Designing a minibinder against 3-hydroxybutyryl-CoA dehydrogenase

How can a small protein cover an oily surface while satisfying the polar groups scattered across it? Burying hydrocarbon is favorable, but a polar group that loses its water needs another partner. That is the problem at this mostly helical site on 3-hydroxybutyryl-CoA dehydrogenase from Lactobacillaceae.

The target sequence, possibly one domain of the enzyme: MSQSKTDKDLPKMFEKYSREIGMVPLLVNKEQPGYILNSLLVPFVTVGIQLWVKGISDPKTIDKTWMIATGSPMGPFGFIDMIGLRTVYEINKMSNDPTSQKAAELLKKMIDNGEIGVESGKGFYTYPNPDFKKADFLK

The starting minibinder, 69 residues long: SKEVEEKKESIKKQMREALEKGDVAEAKKILNAAKRLVVDNEDYNPEKRSRFLLQVFFYEEMVRKLLNQ

A model of the two together, with the target as the first chain:
């Protein structure tokens, strides 16, 4: 399918793939499921970090609260480990607000200690068997 | 495959460098390469592909932020 790989085809192809990766079928007026997911996931992770930076709670308690309340298999810090701490660091570093800058500082300390997330085997959790997958995590 | 892993790591490194420099044109180019890698490699390891897809979503947000500066 080399001809379908042109830059003009890429948005349609990426959108199709985003629908196929096991997500619940998404109905969108503009047929942009990648946009919908970004519009939910990026703020979700950002707000999770802000709770931590503002001293509301620790990462594991924030994740537990979300998982207990919603039945989700993962909270925002589990997601940060999947995305990678370097990636989340970069988006927070780009923001000028004090909370994002503090988040970048805290993430950089972890990164400098080799805590990159799933890729490195350690981030907010230890992999491959992180605490949030263990039977007693929510008890 | 090994080739996909190498391209993925190269893309991640290039994107970090472009973002640090604030190089919008390069970041857009790298974002498109990242999306193409995901689309072109359906048989790549599902867990690694899903994690990379999440990273690509964040790259889209970062490029959007650069465009709005």

Every structure and every effect on binding here comes from computation, not experiment. Each mutant is compared with the parent, the best design so far. Target residues are labelled as such, and all others belong to the binder.

(1) Q: R49 has no regular partner, while E60 hydrogen-bonds to target N38. How do R to Q at position 49 and E to D at position 60 look for binding? A: Very poor; predicted binding deteriorates sharply, and the parent stays. No reliable pose emerges. The shorter aspartate may fail to reach target N38, though either swap could be responsible.

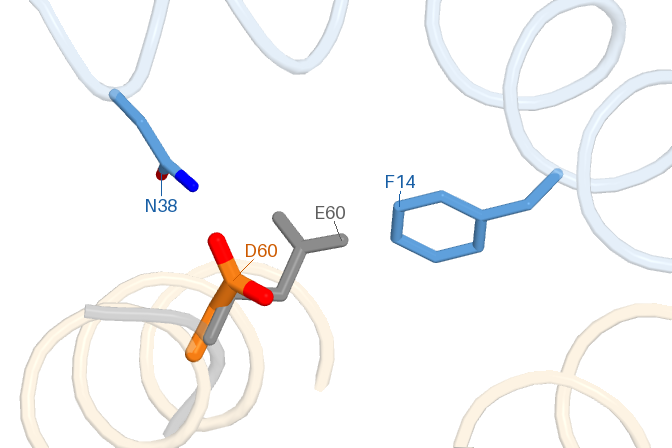
E to D at position 60, overlaid on the parent's pose near target F14 and N38, with the old side chain gray, the new orange and target residues blue. These views use one predicted model apiece and draw its polar contacts as dashes; the description keeps to bonds found in a majority of the models.

(2) Q: S50 makes no lasting contact, and Q55 rests on target I83 and hydrogen-bonds to its backbone. Do S to L at position 50 and Q to K at position 55 cost us any binding? A: No, predicted binding gains, and this becomes the parent. In a shifted pose, L50 meets target F14 and M82, while K55 keeps the backbone bond and adds one to target T87. Both oily burial and hydrogen bonding plausibly contribute.

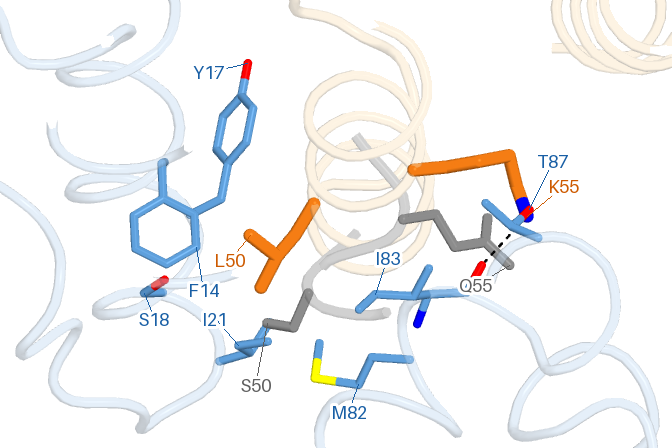
S to L at position 50 and Q to K at position 55, with target F14, M82, I83 and T87.

(3) Q: R51 lies against target M82 and V118, and F58 nestles among target L41, V42, V45, I83, T87 and I91. Suppose we swap R to K at position 51 and F to H at position 58. Would the binder be poorer? A: Yes, far poorer by prediction, so the parent stays. The pose is uncertain, but polar histidine probably suits this oily pocket badly.

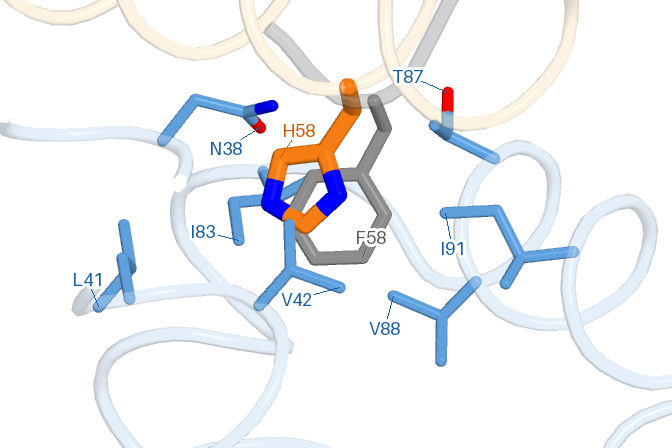
F to H at position 58, among target L41, V42, I83 and I91.

(4) Q: L54 touches target M82 and I83, and F57 touches target L37 and N38. How do L to I at position 54 and F to L at position 57 look? A: Very poor; computed binding drops steeply, and neither is kept. There is no dependable pose to explain why. Both swaps preserve oiliness, so shape may be the issue.

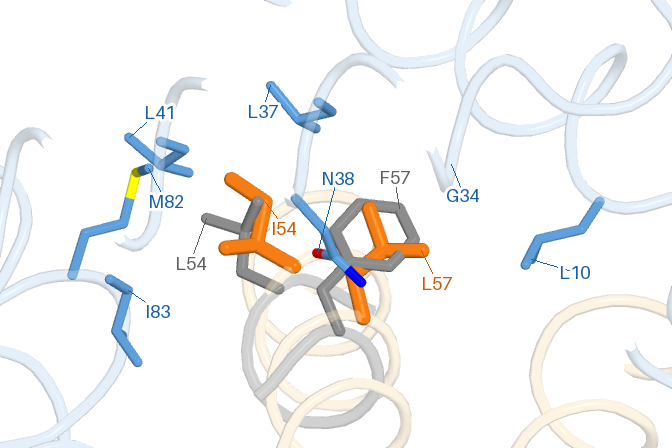
L to I at position 54 and F to L at position 57, with target L37, N38, M82 and I83.

(5) Q: Y59 grazes target T87, while E60 hydrogen-bonds to target N38 and R64 brushes it. Do Y to L at position 59, E to Q at position 60 and R to V at position 64 cost anything? A: Yes, much predicted binding is lost, and the parent stands. The binder cannot be placed reliably. Weaker polar pairing around target N38 is one possible cause.

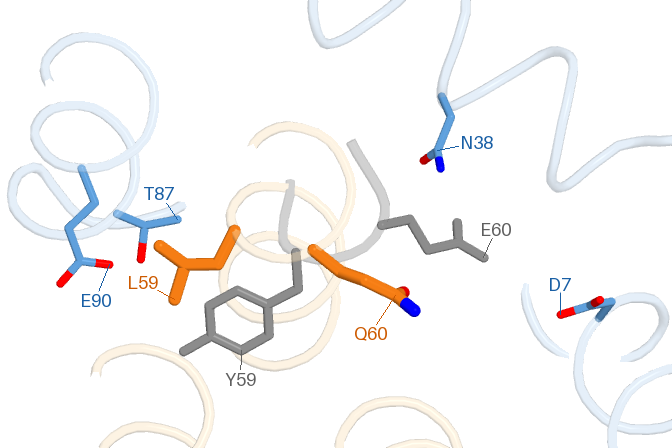
Y to L at position 59 and E to Q at position 60, overlaid on the parent's pose near target N38, T87 and E90.

(6) Q: L53 leans on target F14, and F57 on target L37 and N38. With L to T at position 53 and F to M at position 57, would the binder be poorer? A: No, it is predicted to be better, and both swaps carry forward. T53 meets target L27. M57 spans target L27, L37, N38 and L41, with a backbone hydrogen bond to that asparagine. Elsewhere, V38 reaches target V28 and R49 reaches target V24. Flexible methionine may follow this surface better than a rigid ring, though T53 could share the credit.

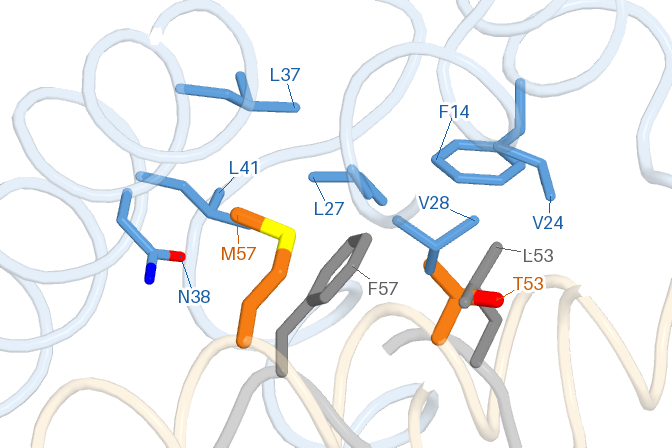
L to T at position 53 and F to M at position 57, with target L27, L37, N38 and L41.

(7) Q: L54 contacts target M82 and I83, E61 target V42 and I91, and L66 target M94. How do L to F at position 54, E to D at position 61 and L to K at position 66 look? A: Very poor; modelled binding falls greatly, and the parent stays. F54 reaches target L41, F79 and M82, and K66 still touches target M94. However, D61 and K65 lose target I91, and L50 loses target M82. The larger ring may displace its neighbors, while aspartate probably lacks reach.

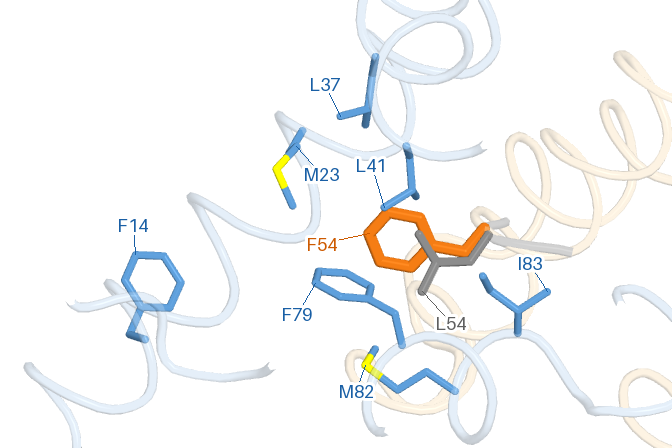
L to F at position 54, with target L41, F79, M82 and I83.

(8) Q: E20 has no regular partner, E47 skims target V118, and E61 lies on target V42 and I91. Is there a cost to E to R at position 20, E to Q at position 47 and E to Y at position 61? A: Yes, a large predicted loss, so all are dropped. No trustworthy pose results. Tyrosine may crowd its site, but the change in overall charge could also matter.

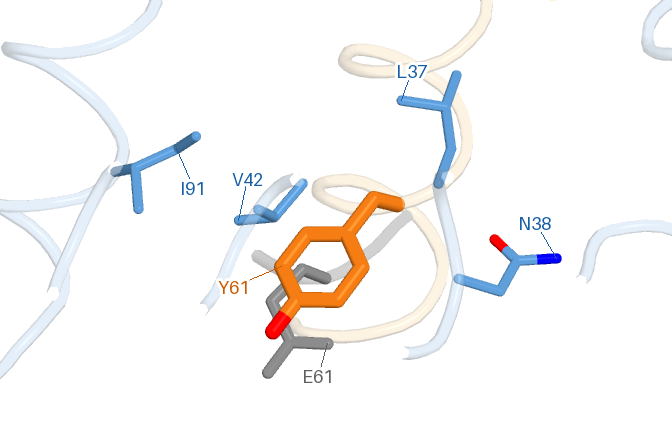
E to Y at position 61, with target N38, V42 and I91.

(9) Q: L50 touches target M82, F58 fills its pocket, and M62 covers target E90, I91 and M94. Suppose we swap L to K at position 50, F to W at position 58 and M to L at position 62. Would the binder be poorer? A: Yes, poorer by prediction, and the parent remains. The pose moves, with W58 still in the pocket and reaching target V88. K50 has no stable partner and L62 loses target M94, so reduced oily contact may explain the decline.

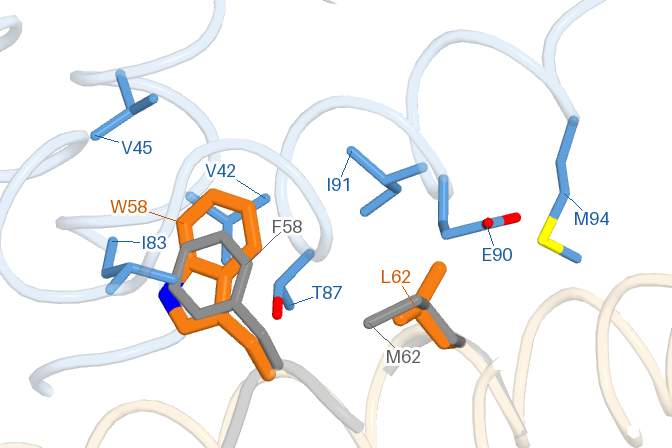
F to W at position 58 and M to L at position 62, with the parent overlaid on the new pose near target V42, I83, I91 and M94.

(10) Q: K55 hydrogen-bonds to target I83 and T87, and K65 lies along target I91 and M94. How do K to Y at position 55 and K to R at position 65 look? A: Very poor; expected binding deteriorates badly, and neither survives. The pose is unresolved, but a stiff tyrosine probably cannot reproduce the bonds made by K55.

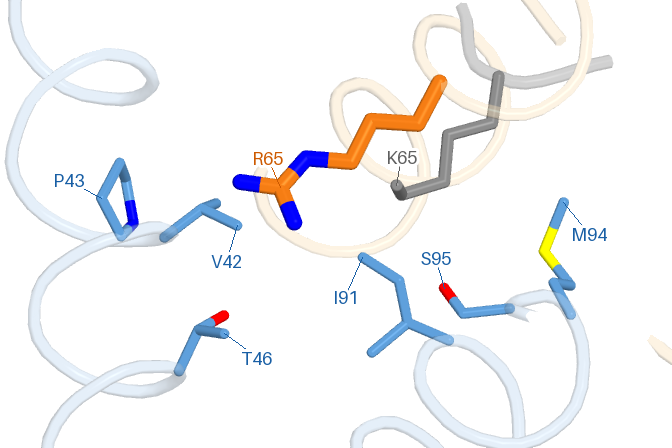
K to R at position 65, overlaid on the parent's pose near target I91, M94 and S95.

(11) Q: L50 sits against target M82, and L66 against target M94. Do L to I at position 50 and L to I at position 66 cost anything? A: Yes, a great deal of computed binding, so both leucines stay. I66 retains its partner, but I50 only grazes target M82. Branching closer to the backbone may spoil the fit, though this small contact change hardly explains so large a loss.

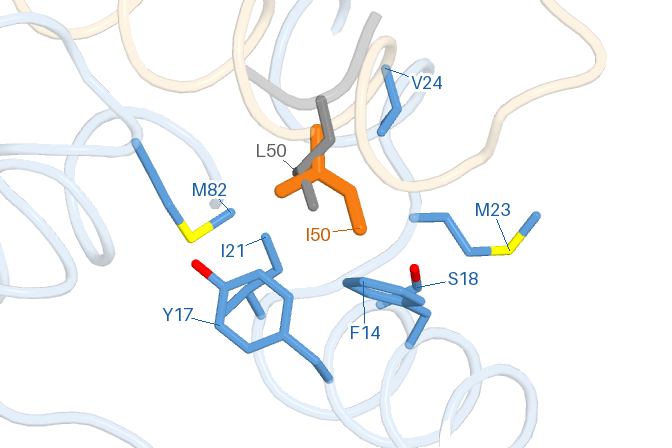
L to I at position 50, with target F14, M23 and M82.

(12) Q: F58 contacts target V42, V45, I83, T87 and I91, and L66 contacts target M94. Would F to Q at position 58 and L to V at position 66 make a poorer binder? A: Yes, a far poorer one by prediction, and we keep the parent. No convincing pose appears. Burying a polar amide in place of the ring is probably costly, and the shorter valine may add to the loss.

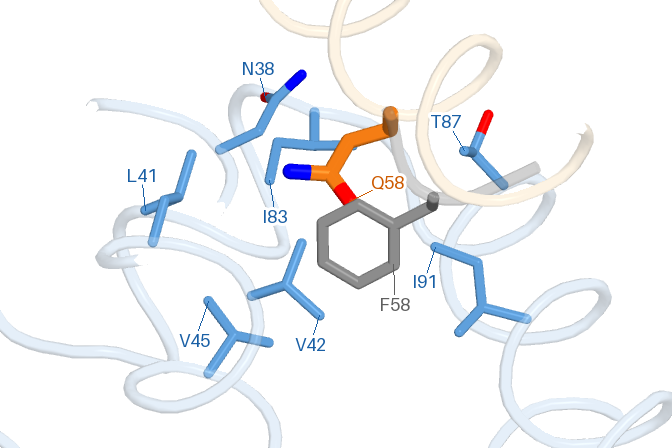
F to Q at position 58, among target V42, V45, I83 and I91.

(13) Q: R16 brushes target E90, K55 bonds to target I83 and T87, and M57 spans target L27, L37, N38 and L41. How do R to T at position 16, K to Y at position 55 and M to F at position 57 look? A: Very poor; predicted binding plunges, and the parent holds. The placement is uncertain. Y55 is shared with mutant 10, making it a suspect, though neither mutant isolates it.

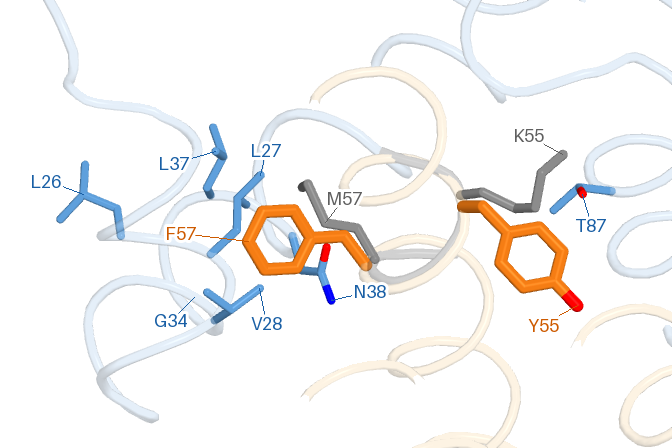
K to Y at position 55 and M to F at position 57, overlaid on the parent's pose near target L27, L37, N38 and T87.

(14) Q: L19 and the loop residue E42 lack regular partners, while V39 touches target V28. Do L to I at position 19, V to K at position 39 and E to P at position 42 cost us binding? A: No, modelled binding gains, giving a new parent. I19 reaches target M94, K39 keeps target V28, and P42 makes no lasting contact. R16 also settles against target E90, and K65 hydrogen-bonds to target S95. The wider coverage may help, as might a loop stiffened by proline.

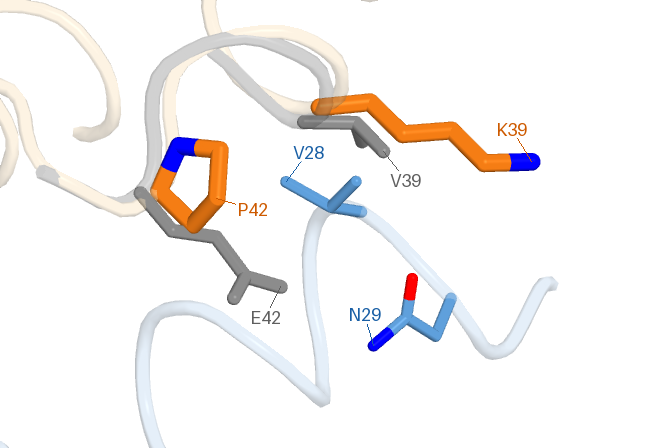
V to K at position 39 and E to P at position 42, with target V28 and N29.

(15) Q: E9 sits near the like charge of target E119, and K55 bonds to target I83 and T87. Suppose we swap E to G at position 9 and K to Q at position 55. Would the binder be poorer? A: Yes, far poorer as computed, so the parent stays. G9 removes the repulsion, but Q55 bonds only to the backbone of target I83. Losing target T87 may outweigh that relief, and glycine may also loosen the first helix.

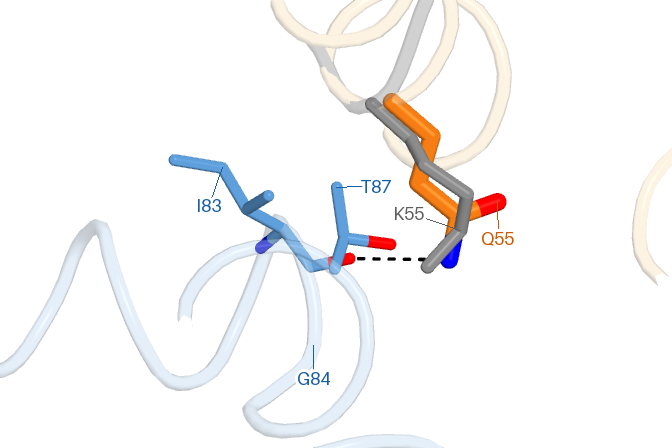
K to Q at position 55, with target I83, G84 and T87.

(16) Q: K12 forms a salt bridge with target E119, I19 touches target M94, and M62 covers target T87, E90, I91 and M94. How do K to S at position 12, I to V at position 19 and M to I at position 62 look? A: Poor; predicted binding deteriorates, and none is kept. V19 holds its contact, but S12 loses the bridge and I62 retains only target I91 and M94. K55 trades its hydrogen bonds for a salt bridge to target E119, which apparently does not compensate.

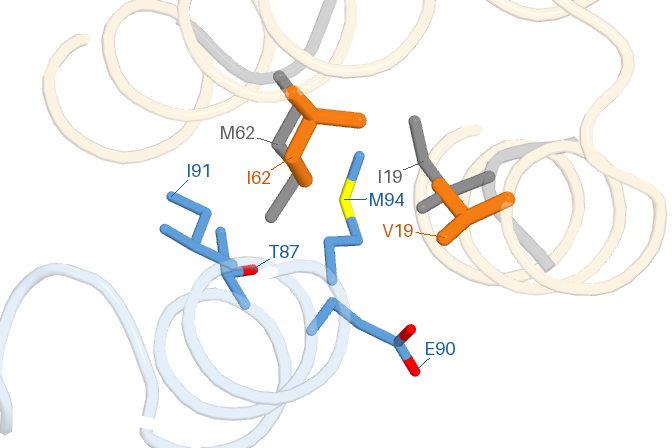
I to V at position 19 and M to I at position 62, with target T87, E90, I91 and M94.

(17) Q: F58 reaches target V45 within its pocket, and M62 stretches from target T87 to M94. Do F to L at position 58 and M to F at position 62 cost anything? A: Yes, much expected binding is lost, and the parent remains. L58 misses target V45, F62 misses target T87 and E90, and E61 and K65 lose target I91. Leucine may underfill the pocket while the new ring disturbs its neighbors.

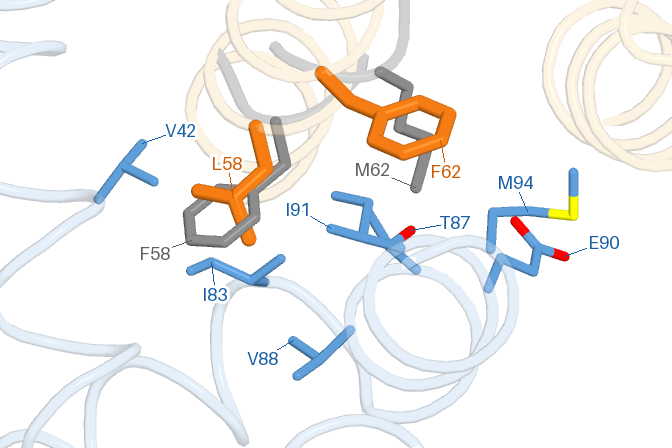
F to L at position 58 and M to F at position 62, with target V42, I83, I91 and M94.

(18) Q: R51 rests on target M82 and V118, and F58 occupies the pocket around target V42 and I83. With R to K at position 51 and F to L at position 58, would the binder be poorer? A: Yes, far poorer by prediction, so both are discarded. No reliable pose is found. An underfilled pocket is again plausible, but K51 never appears without a swap at position 58, so its share is unknown.

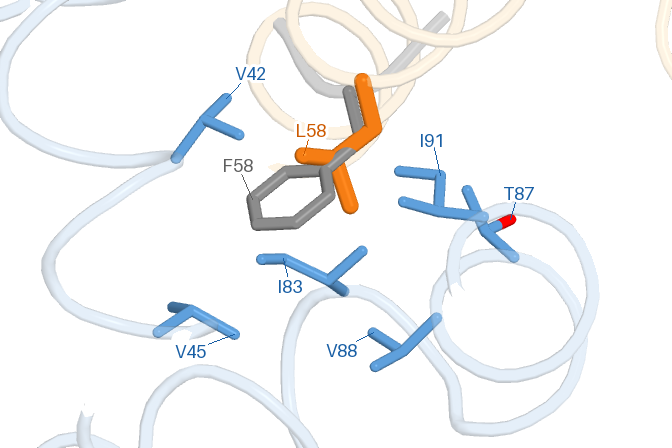
F to L at position 58, among target V42, V45, I83 and I91.

(19) Q: I19 touches target M94, Y59 target T87, and E61 target V42 and I91. How do I to E at position 19, Y to D at position 59 and E to L at position 61 look? A: Very poor; computed binding falls sharply, and the parent stays. The pose is too uncertain to interpret, though new acids near target E90 could be repelled.

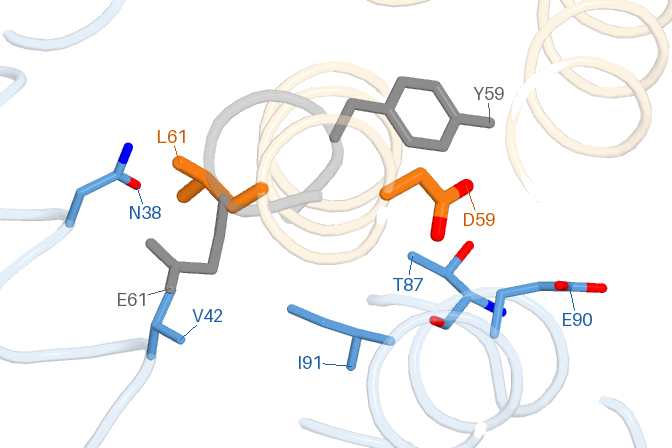
Y to D at position 59 and E to L at position 61, overlaid on the parent's pose near target V42, T87, E90 and I91.

The best design is mutant 14, which also carries the swaps of mutants 2 and 6. Its interface is confidently modelled, and it is predicted to bind far better than the start.

Its sequence: SKEVEEKKESIKKQMREAIEKGDVAEAKKILNAAKRLVKDNPDYNPEKRLRFTLKVMFYEEMVRKLLNQ

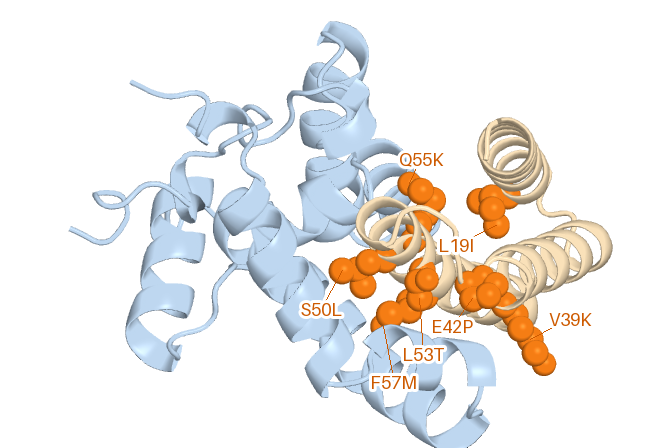
The final complex, with the target pale blue, the binder pale orange and side chains that differ from the start as orange spheres.

What does this target want? The predictions favor an interface carried by the binder's third helix. At its center, F58 fills the pocket of target V42, V45, I83, T87 and I91, flanked by flexible methionines at positions 57 and 62. Leucines at positions 50 and 54 cover target M82, and T53 meets target L27. Long polar side chains supply hydrogen bonds: K55 to target I83 and T87, E60 to target N38, and K65 to target S95. From the first helix, K12 pairs with target E119, and I19 joins L66 on target M94.

The predictions disfavor designs with polar or smaller residues at position 58, replacements for K55, shortened acids at positions 60 and 61, or isoleucine at positions 50, 54 and 62. Because these swaps all come in combinations, each preference remains an inference, but together they suggest that reach and shape matter as much as oiliness.